# A nanobody against a bacterial HicB antitoxin

## The starting pose

The starting design is a nanobody whose CDR3 lies along one strand of the target and reaches over to a helix, while CDR2 and the framework cover the neighbouring sheet. The target is a HicB family antitoxin from a bacterial type II toxin-antitoxin system. All structures and changes in binding here are computed predictions, and none has been measured.

Target sequence: MDYVAKVSREGSQWLVEFPDCPGCATYGNSKAEAQAMAKEALDLWLESELAHGAVPPRPAYDSAKGWRITVEITLAMAIQLRWLREDRNLTQGQLAKMAGVSQQQIAKLERPGGNPTVKTLDAVGKALGMRFTGMFQAA

Starting nanobody: QVQLQESGGGLVEAGGSLRLSCLGSGLISSISDFGWFRQAPGKEREFVASISWSGGSTNYADSVKGRFTISRDNAKNTVYLQMSSLKPEDTAVYYCAGQTFRGLLVWGQGTQVTVSS

Computed backbone of the complex, before any changes:
């Protein structure tokens, strides 16, 4: 799951902003530093949205000159689960009943720092009418 | 939480001077660097100047070098932007920003600077 960053350069200064994530920005003294800080800033901003009970914004901004920044995988899964459940107008309790798991397990899956089993993801995905497919790829 | 409040904006004639202040409050120890950014009507936000928390490193946009000076007073938790030889092109909303440990910027609300010819 990726968001596109808008990038502005002034000499050695790199300003990186996320148009989909209001207020999410960073800057760095080199391209490499700015790219690393953009990753950290995006993950932190999205973690904060989830922690405060907000529904994180969906990626919509795209630009050929922008940087594609990948969200941390467990955070990305938590966000996607929140989106899928909200789209179906389900409570965490309703989804838990449908998936055969506890409501506390659903709540934990939707928070930053979750580490669900593949079996739990498969059960929750099926309850949402989705198929979870995980595959390894060469780096 | 860190809060930043800009002040000192206003209307000034071309060739004039203005001093912006940025007062920081809250968890200021979480901020590594401070900077000034600006956004003119219909334009994207751009970098103006930055200063490290230690005060040892400053950076300026080419368009403001020699005219603007960033400084800080750690005892007052305040960052300053001294602007001189102001041009109509310097008209913008000026934002103070603090950079956190994970790179995320914390923004002030902005202060309007208008330079008349």
């Amino acid at each position: 799951m990726d968001y596109v960053a808008k990038v502005s350069r002034e000499g050695s200064q790199w300003l990186v902003e996320f148009p989909d994530c209001p207020g999410c920005a960073t800057y760095g003294n080199s391209k490499a530093e700015a790219q690393a800080m953009a990753k950290e800033a995006l993950d932190l901003w999205l973690e904060s949205e989830l922690a405060h009970g907000a529904v994180p914004p969906r990626p919509a901004y795209d630009s050929a000159k922008g940087w594609r920044i990948t969200v941390e995988i467990t955070l990305a899964m938590a966000i996607q689960l929140r989106w899928l459940r909200e789209d179906r107008n389900l409570t965490q309790g309703q989804l838990a009943k449908m998936a055969g798991v506890s409501q506390q397990q659903i709540a934990k899956l939707e928070r930053p720092g979750g580490n669900p089993t593949v079996k739990t993801l498969d059960a929750v995905g099926k309850a949402l009418g989705m198929r979870f497919t995980g595959m390894f790829q060469a780096a | 939480q860190v809060q930043l409040q800009e002040s000192g904006g206003g209307l000034v004639e071309a060739g004039g001077s203005l001093r912006l202040s940025c007062l920081g409050s809250g968890l200021i120890s979480s901020i590594s660097d401070f900077g000034w950014f600006r956004q003119a009507p219909g334009k994207e936000r751009e970098f103006v100047a930055s200063i490290s928390w230690s005060g040892g490193s400053t950076n300026y946009a080419d368009s403001v070098k020699g005219r603007f000076t960033i400084s800080r007073d750690n005892a007052k938790n305040t960052v300053y932007l001294q602007m001189s030889s102001l041009k109509p092109e310097d008209t913008a909303v000026y934002y103070c920003a603090g950079q956190t440990f994970r790179g995320l910027l914390v923004w002030g609300q902005g202060t309007q600077v208008t330079v008349s010819s």

Numbering runs sequentially along each chain and follows no antibody scheme. In CDR3, Gln99, Gly103 and Leu105 hydrogen-bond to the target strand from Ala25 to Tyr27. Binder Leu104 sits against target Cys24, Ala41 and Leu44, and binder Arg102 pairs with Glu40 and Glu47 on the target's helix. From the framework, Phe37, Phe47 and Trp107 rest on the sheet, and Glu44 forms a salt bridge with target Lys6. Each candidate is built from the incumbent, the best design so far, and compared with it.

## CDR2 over the sheet

The first candidate is p.Ser50Asp, at a CDR2 serine that rests against target Tyr27. In a word, the prediction is worse. The model finds no convincing pose, so there are no new contacts to read. A carboxylate is costly to shield from water, and in this setting it may lack partners that repay the cost.

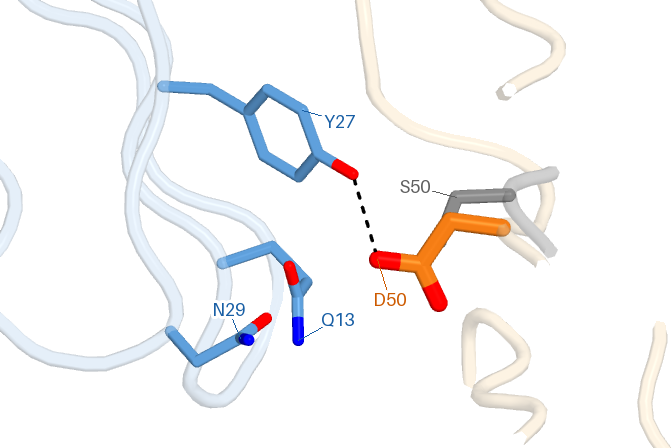
The p.Ser50Asp substitution near target Gln13, Tyr27 and Asn29, with the old side chain gray, the new one orange and target residues blue. The close-ups each come from a single predicted structure, whose polar contacts are dashed; only those that persist from model to model count as bonds in the text.

Binder Asn59, also in CDR2, lies against target Gln13. Following p.Asn59Tyr, predicted binding is essentially unaltered. The tyrosine keeps Gln13 and also reaches target Asn29, but an aromatic ring probably gains little from these polar neighbours. The incumbent stays.

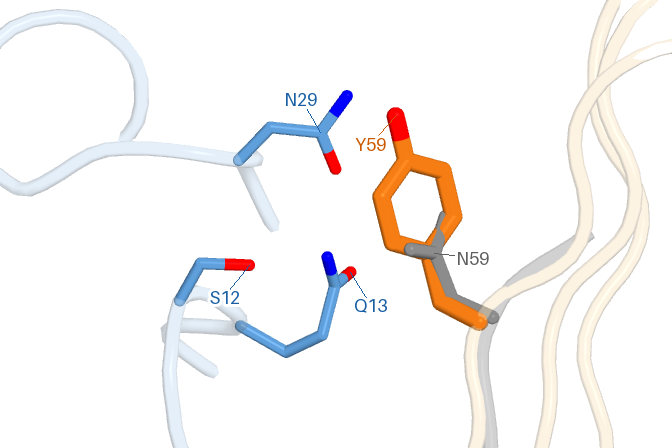
The p.Asn59Tyr substitution beside target Ser12, Gln13 and Asn29.

## The strand edge and its surroundings

Here we examine p.Asp33Thr, p.Gly103Ser and p.Leu105Tyr together. Asp33, in CDR1, only grazes target Tyr27, while the Gly103 backbone bonds to target Thr26. Leu105 pairs its backbone with target Ala25 and lies along Ala25 to Tyr27. Predicted binding is greatly diminished, and no reliable pose emerges. Added bulk at 103 or 105 could prise the backbones apart, though the blame cannot be divided.

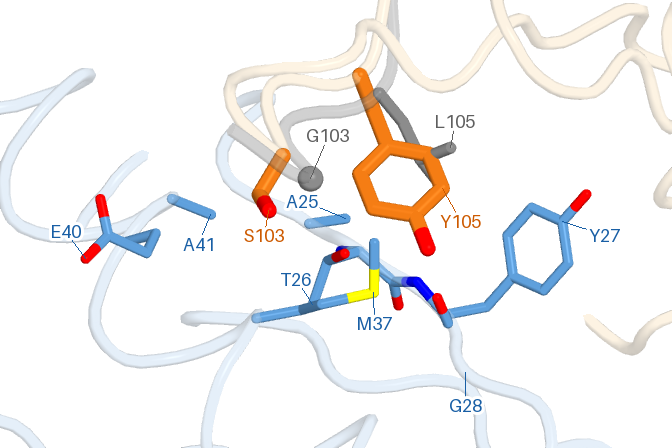
The p.Leu105Tyr and p.Gly103Ser substitutions laid onto the earlier design's pose, near target Ala25 to Gly28, Met37, Glu40 and Ala41.

Next come p.Asp33Ser, p.Ser50Arg and p.Asn59Gln. The old residues respectively brush target Tyr27, rest on it, and touch target Gln13. Binding after these substitutions is predicted to be weaker, with the placement of the nanobody uncertain. Fitting a long arginine where serine meets the ring is a plausible difficulty, but nothing isolates it.

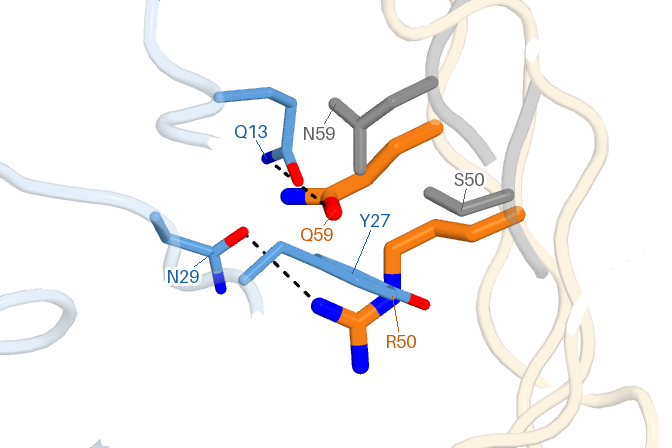
The p.Ser50Arg and p.Asn59Gln substitutions with target Gln13, Tyr27 and Asn29.

Another candidate combines p.Asp33Ser, at the glancing contact with target Tyr27, and p.Leu105Phe, at the leucine lying along the target strand. It is predicted to bind far worse than the incumbent, and it yields no trustworthy pose. Both aromatics at 105 have now fared badly, suggesting that a ring fits poorly there. Both also came with the loss of Asp33, however, which could matter to the nanobody's own loop structure.

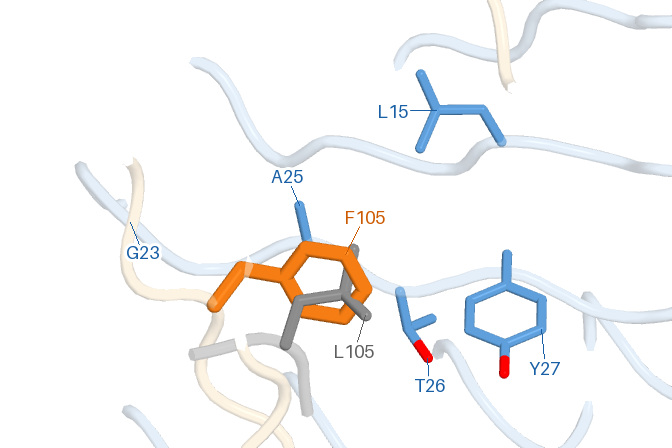
The p.Leu105Phe substitution among target Leu15, Gly23, Ala25, Thr26 and Tyr27.

## CDR3 against the helix

Now take p.Ser50Lys with p.Arg102Thr. Ser50 contacts target Tyr27, and Arg102 bridges target Glu40 and Glu47 while leaning on Leu44. If I had to sum up the prediction, it would be much worse. No pose is well defined. Threonine has neither the reach nor the charge for those glutamates, which probably matters, although the lysine may contribute too.

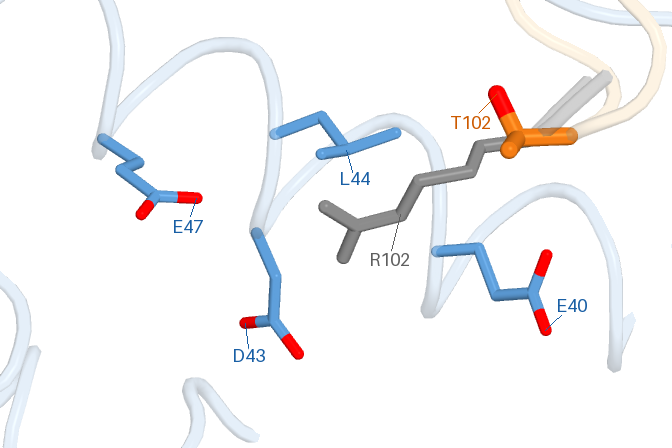
The p.Arg102Thr substitution facing target Glu40, Asp43, Leu44 and Glu47.

The substitutions p.Asp33Gly, p.Arg102Asp and p.Leu104Gly alter the light touch on target Tyr27, the salt bridges to the helix, and the leucine seated against target Cys24, Ala41 and Leu44. Following them, modelled binding is sharply reduced and the docking is unresolved. Aspartate would put negative charge against an acidic helix, and glycine would leave a hydrophobic patch uncovered. Either could be enough.

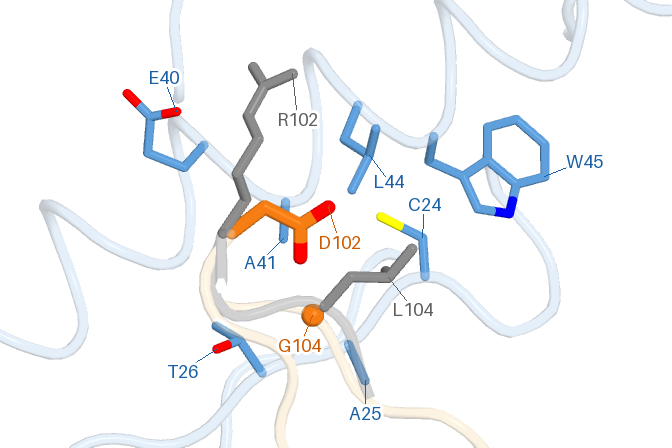
The p.Leu104Gly and p.Arg102Asp substitutions laid onto the earlier design's pose, near target Cys24 to Thr26, Glu40, Ala41, Leu44 and Trp45.

Consider p.Thr100Lys with p.Leu104Arg. Thr100 only skims target Leu44, whereas Leu104 nestles between it, Cys24 and Ala41. The pair is predicted to diminish binding severely, and no credible complex forms in the model. The helix carries acidic residues, but the patch under position 104 is nonpolar, so an arginine there would probably be buried without a partner.

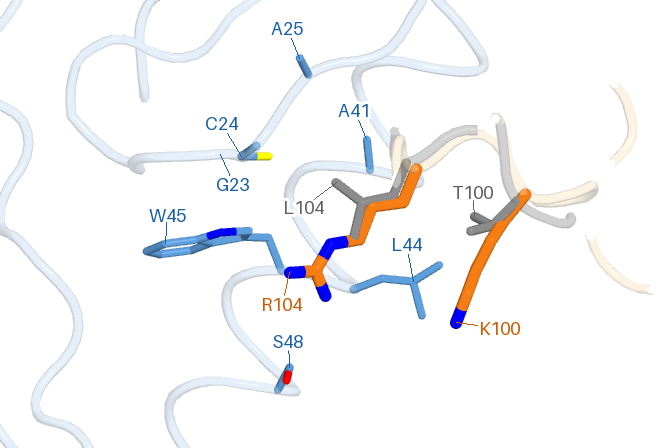
The p.Leu104Arg and p.Thr100Lys substitutions with target Gly23, Cys24, Ala25, Ala41, Leu44, Trp45 and Ser48.

## CDR3 beside target Tyr27

This candidate carries p.Asn59Ser, at the contact with target Gln13, and p.Gln99Val. Gln99 hydrogen-bonds to target Thr26 and to the backbone of Tyr27, and also lies against that tyrosine. Binding after the pair is expected to be much weaker, and the pose is uncertain. Valine is short and has no side-chain hydrogen-bond donor, which makes it the likelier cause.

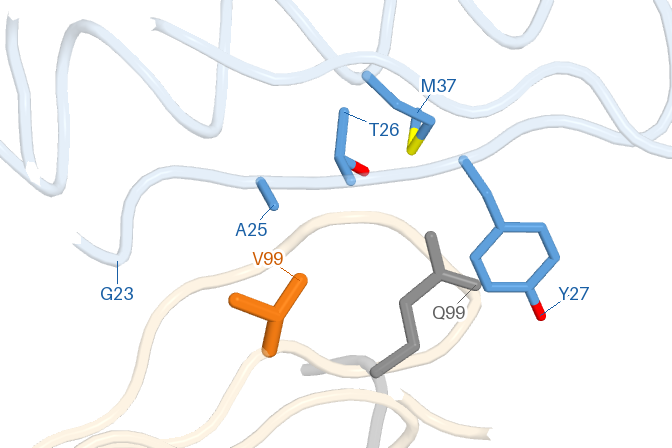
The p.Gln99Val substitution near target Gly23, Ala25, Thr26, Tyr27 and Met37.

The same two positions change in p.Asn59Thr and p.Gln99Arg, joined by p.Phe101Tyr at a CDR3 residue with no lasting target contact. This candidate is predicted to bind better than the incumbent, and it takes over with all three substitutions. Thr59 still touches target Gln13, and Tyr101 makes no consistent contact. Arg99 gives up the bond to target Thr26, keeps both interactions with Tyr27, and adds a salt bridge to target Glu33. I would infer that the gain comes from a side chain that still donates a hydrogen bond and also reaches an acid, though arginine is not tested alone.

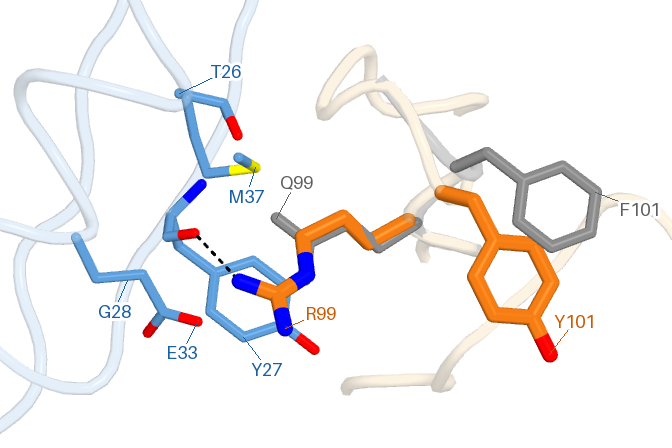
The p.Gln99Arg and p.Phe101Tyr substitutions with target Thr26, Tyr27, Gly28, Glu33 and Met37.

On that background come p.Asp33Gln, p.Arg99Phe and p.Arg102Asn. Asp33 grazes target Tyr27, Arg99 engages Tyr27 and Glu33, and Arg102 here pairs with Glu40 and leans on Leu44. In short, the prediction is far worse, with no dependable pose. Both arginines that meet target acids are gone at once, a likely explanation that does not say which matters more.

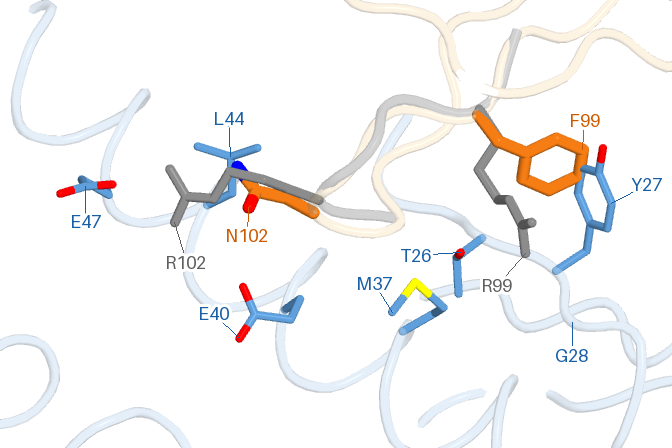
The p.Arg99Phe and p.Arg102Asn substitutions laid onto the earlier design's pose, near target Thr26 to Gly28, Met37, Glu40, Leu44 and Glu47.

Next, p.Arg99Tyr replaces the arginine that meets target Tyr27 and Glu33, and p.Gly103Asp replaces the glycine bonded to target Thr26. Following these, predicted binding falls steeply and the model cannot settle on a pose. Tyrosine cannot supply the salt bridge, and aspartate adds bulk and negative charge where the loop runs close to an acidic surface. Both may contribute.

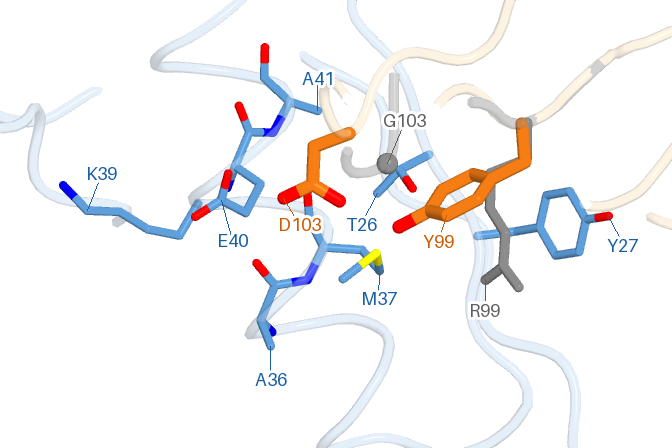
The p.Arg99Tyr and p.Gly103Asp substitutions laid onto the earlier design's pose, near target Thr26, Tyr27, Ala36, Met37 and Lys39 to Ala41.

## CDR2 and the rim of the interface

Here we examine p.Ser50Asp with p.Thr100Tyr. Ser50 still rests on target Tyr27, and Thr100 has no regular target contact in the incumbent. Predicted binding is enhanced, and both substitutions are carried forward. Asp50 stays against Tyr27 and hydrogen-bonds to it and to target Asn29, while Tyr100 makes no persistent contact. Binder Phe47 also gains Tyr27, as Thr59 leaves target Gln13 and Trp107 leaves target Ala25.

The same aspartate was unfavourable by itself in the starting design. Its value therefore seems to depend on context: Tyr100, or the inherited changes at 59, 99 and 101, may adjust the fit so that the carboxylate finds partners.

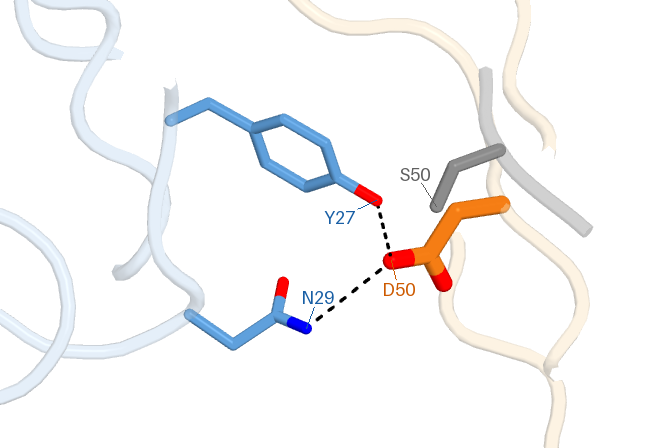
The p.Ser50Asp substitution with target Tyr27 and Asn29.

The substitution p.Gly55Asp falls at a CDR2 glycine that has no sustained contact with the target. Binding after it is predicted to be stronger, and this candidate becomes the incumbent. Asp55 stays clear of the target as well. Elsewhere, an unfavourable approach between binder Glu44 and target Glu17 disappears, but the contacts do not explain how this substitution helps.

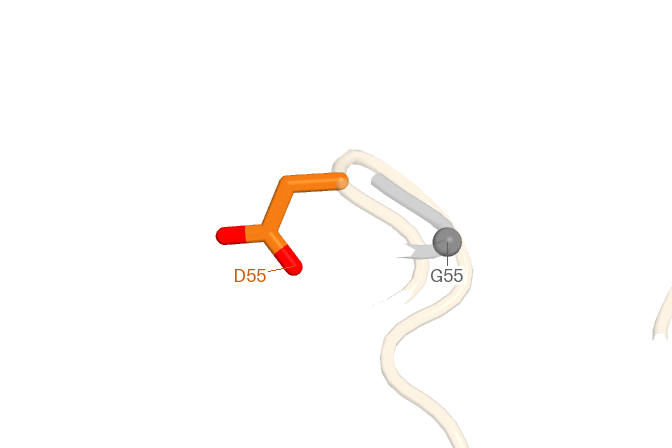
The p.Gly55Asp substitution, with the old binder laid onto the new pose and no target residue close enough to draw.

## The patch around target Leu44

This candidate pairs p.Tyr101Gln with p.Leu104Phe. Tyr101 just brushes target Met37, and Leu104 now contacts target Cys24, Ala41, Leu44 and Trp45. The pair is expected to bind far worse than the incumbent. Gln101 only skims target Met37 and Glu40, while Phe104 retains Trp45 alone. Binder Arg102 loses its backbone bond to target Ala41, Arg99 comes away from target Met37, and Glu46 from target Glu10. The ring seems too large for the leucine's seat and may lift the loop, though the change at 101 could share the responsibility.

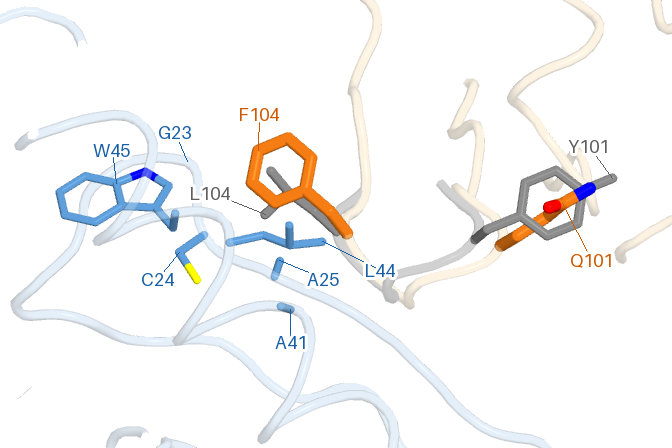
The p.Leu104Phe and p.Tyr101Gln substitutions with target Gly23, Cys24, Ala25, Ala41, Leu44 and Trp45.

## What the target wants

The best design overall carries p.Ser50Asp, p.Gly55Asp, p.Asn59Thr, p.Gln99Arg, p.Thr100Tyr and p.Phe101Tyr. It is predicted to bind far better than the start, and its interface is modelled with confidence.

Final nanobody: QVQLQESGGGLVEAGGSLRLSCLGSGLISSISDFGWFRQAPGKEREFVADISWSDGSTTYADSVKGRFTISRDNAKNTVYLQMSSLKPEDTAVYYCAGRYYRGLLVWGQGTQVTVSS

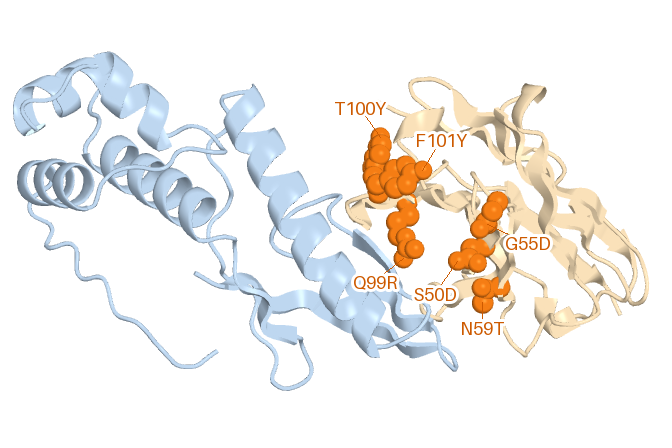
The whole final complex, with the target pale blue, the binder pale orange and the side chains that differ from the start as orange spheres.

The predictions favour a CDR3 that follows the target's Ala25 to Tyr27 strand closely, with glycine at 103 and leucine at 105. They favour leucine at 104 for the nonpolar patch of target Cys24, Ala41, Leu44 and Trp45. Long cationic side chains suit the acids, with Arg99 reaching target Glu33 and Arg102 reaching target Glu40 and Glu47.

Target Tyr27 is the hub, covered by binder Phe37, Phe47, Asp50, Arg99 and Leu105. Aspartate at 50 is favoured only in a setting where it can hydrogen-bond to target Tyr27 and Asn29. Position 59 looks tolerant, and the best design's Asp55, Tyr100 and Tyr101 have no clear direct role in binding.

The predictions argue against removing either arginine, enlarging Gly103, putting rings at 104 or 105, emptying or charging position 104, and placing long basic residues at 50. Every candidate that replaced Asp33 also fared worse. All of these warnings come from combined substitutions, so they are firmest where the chemistry agrees: keep the strand contact snug, the nonpolar patch filled and the target's glutamates paired.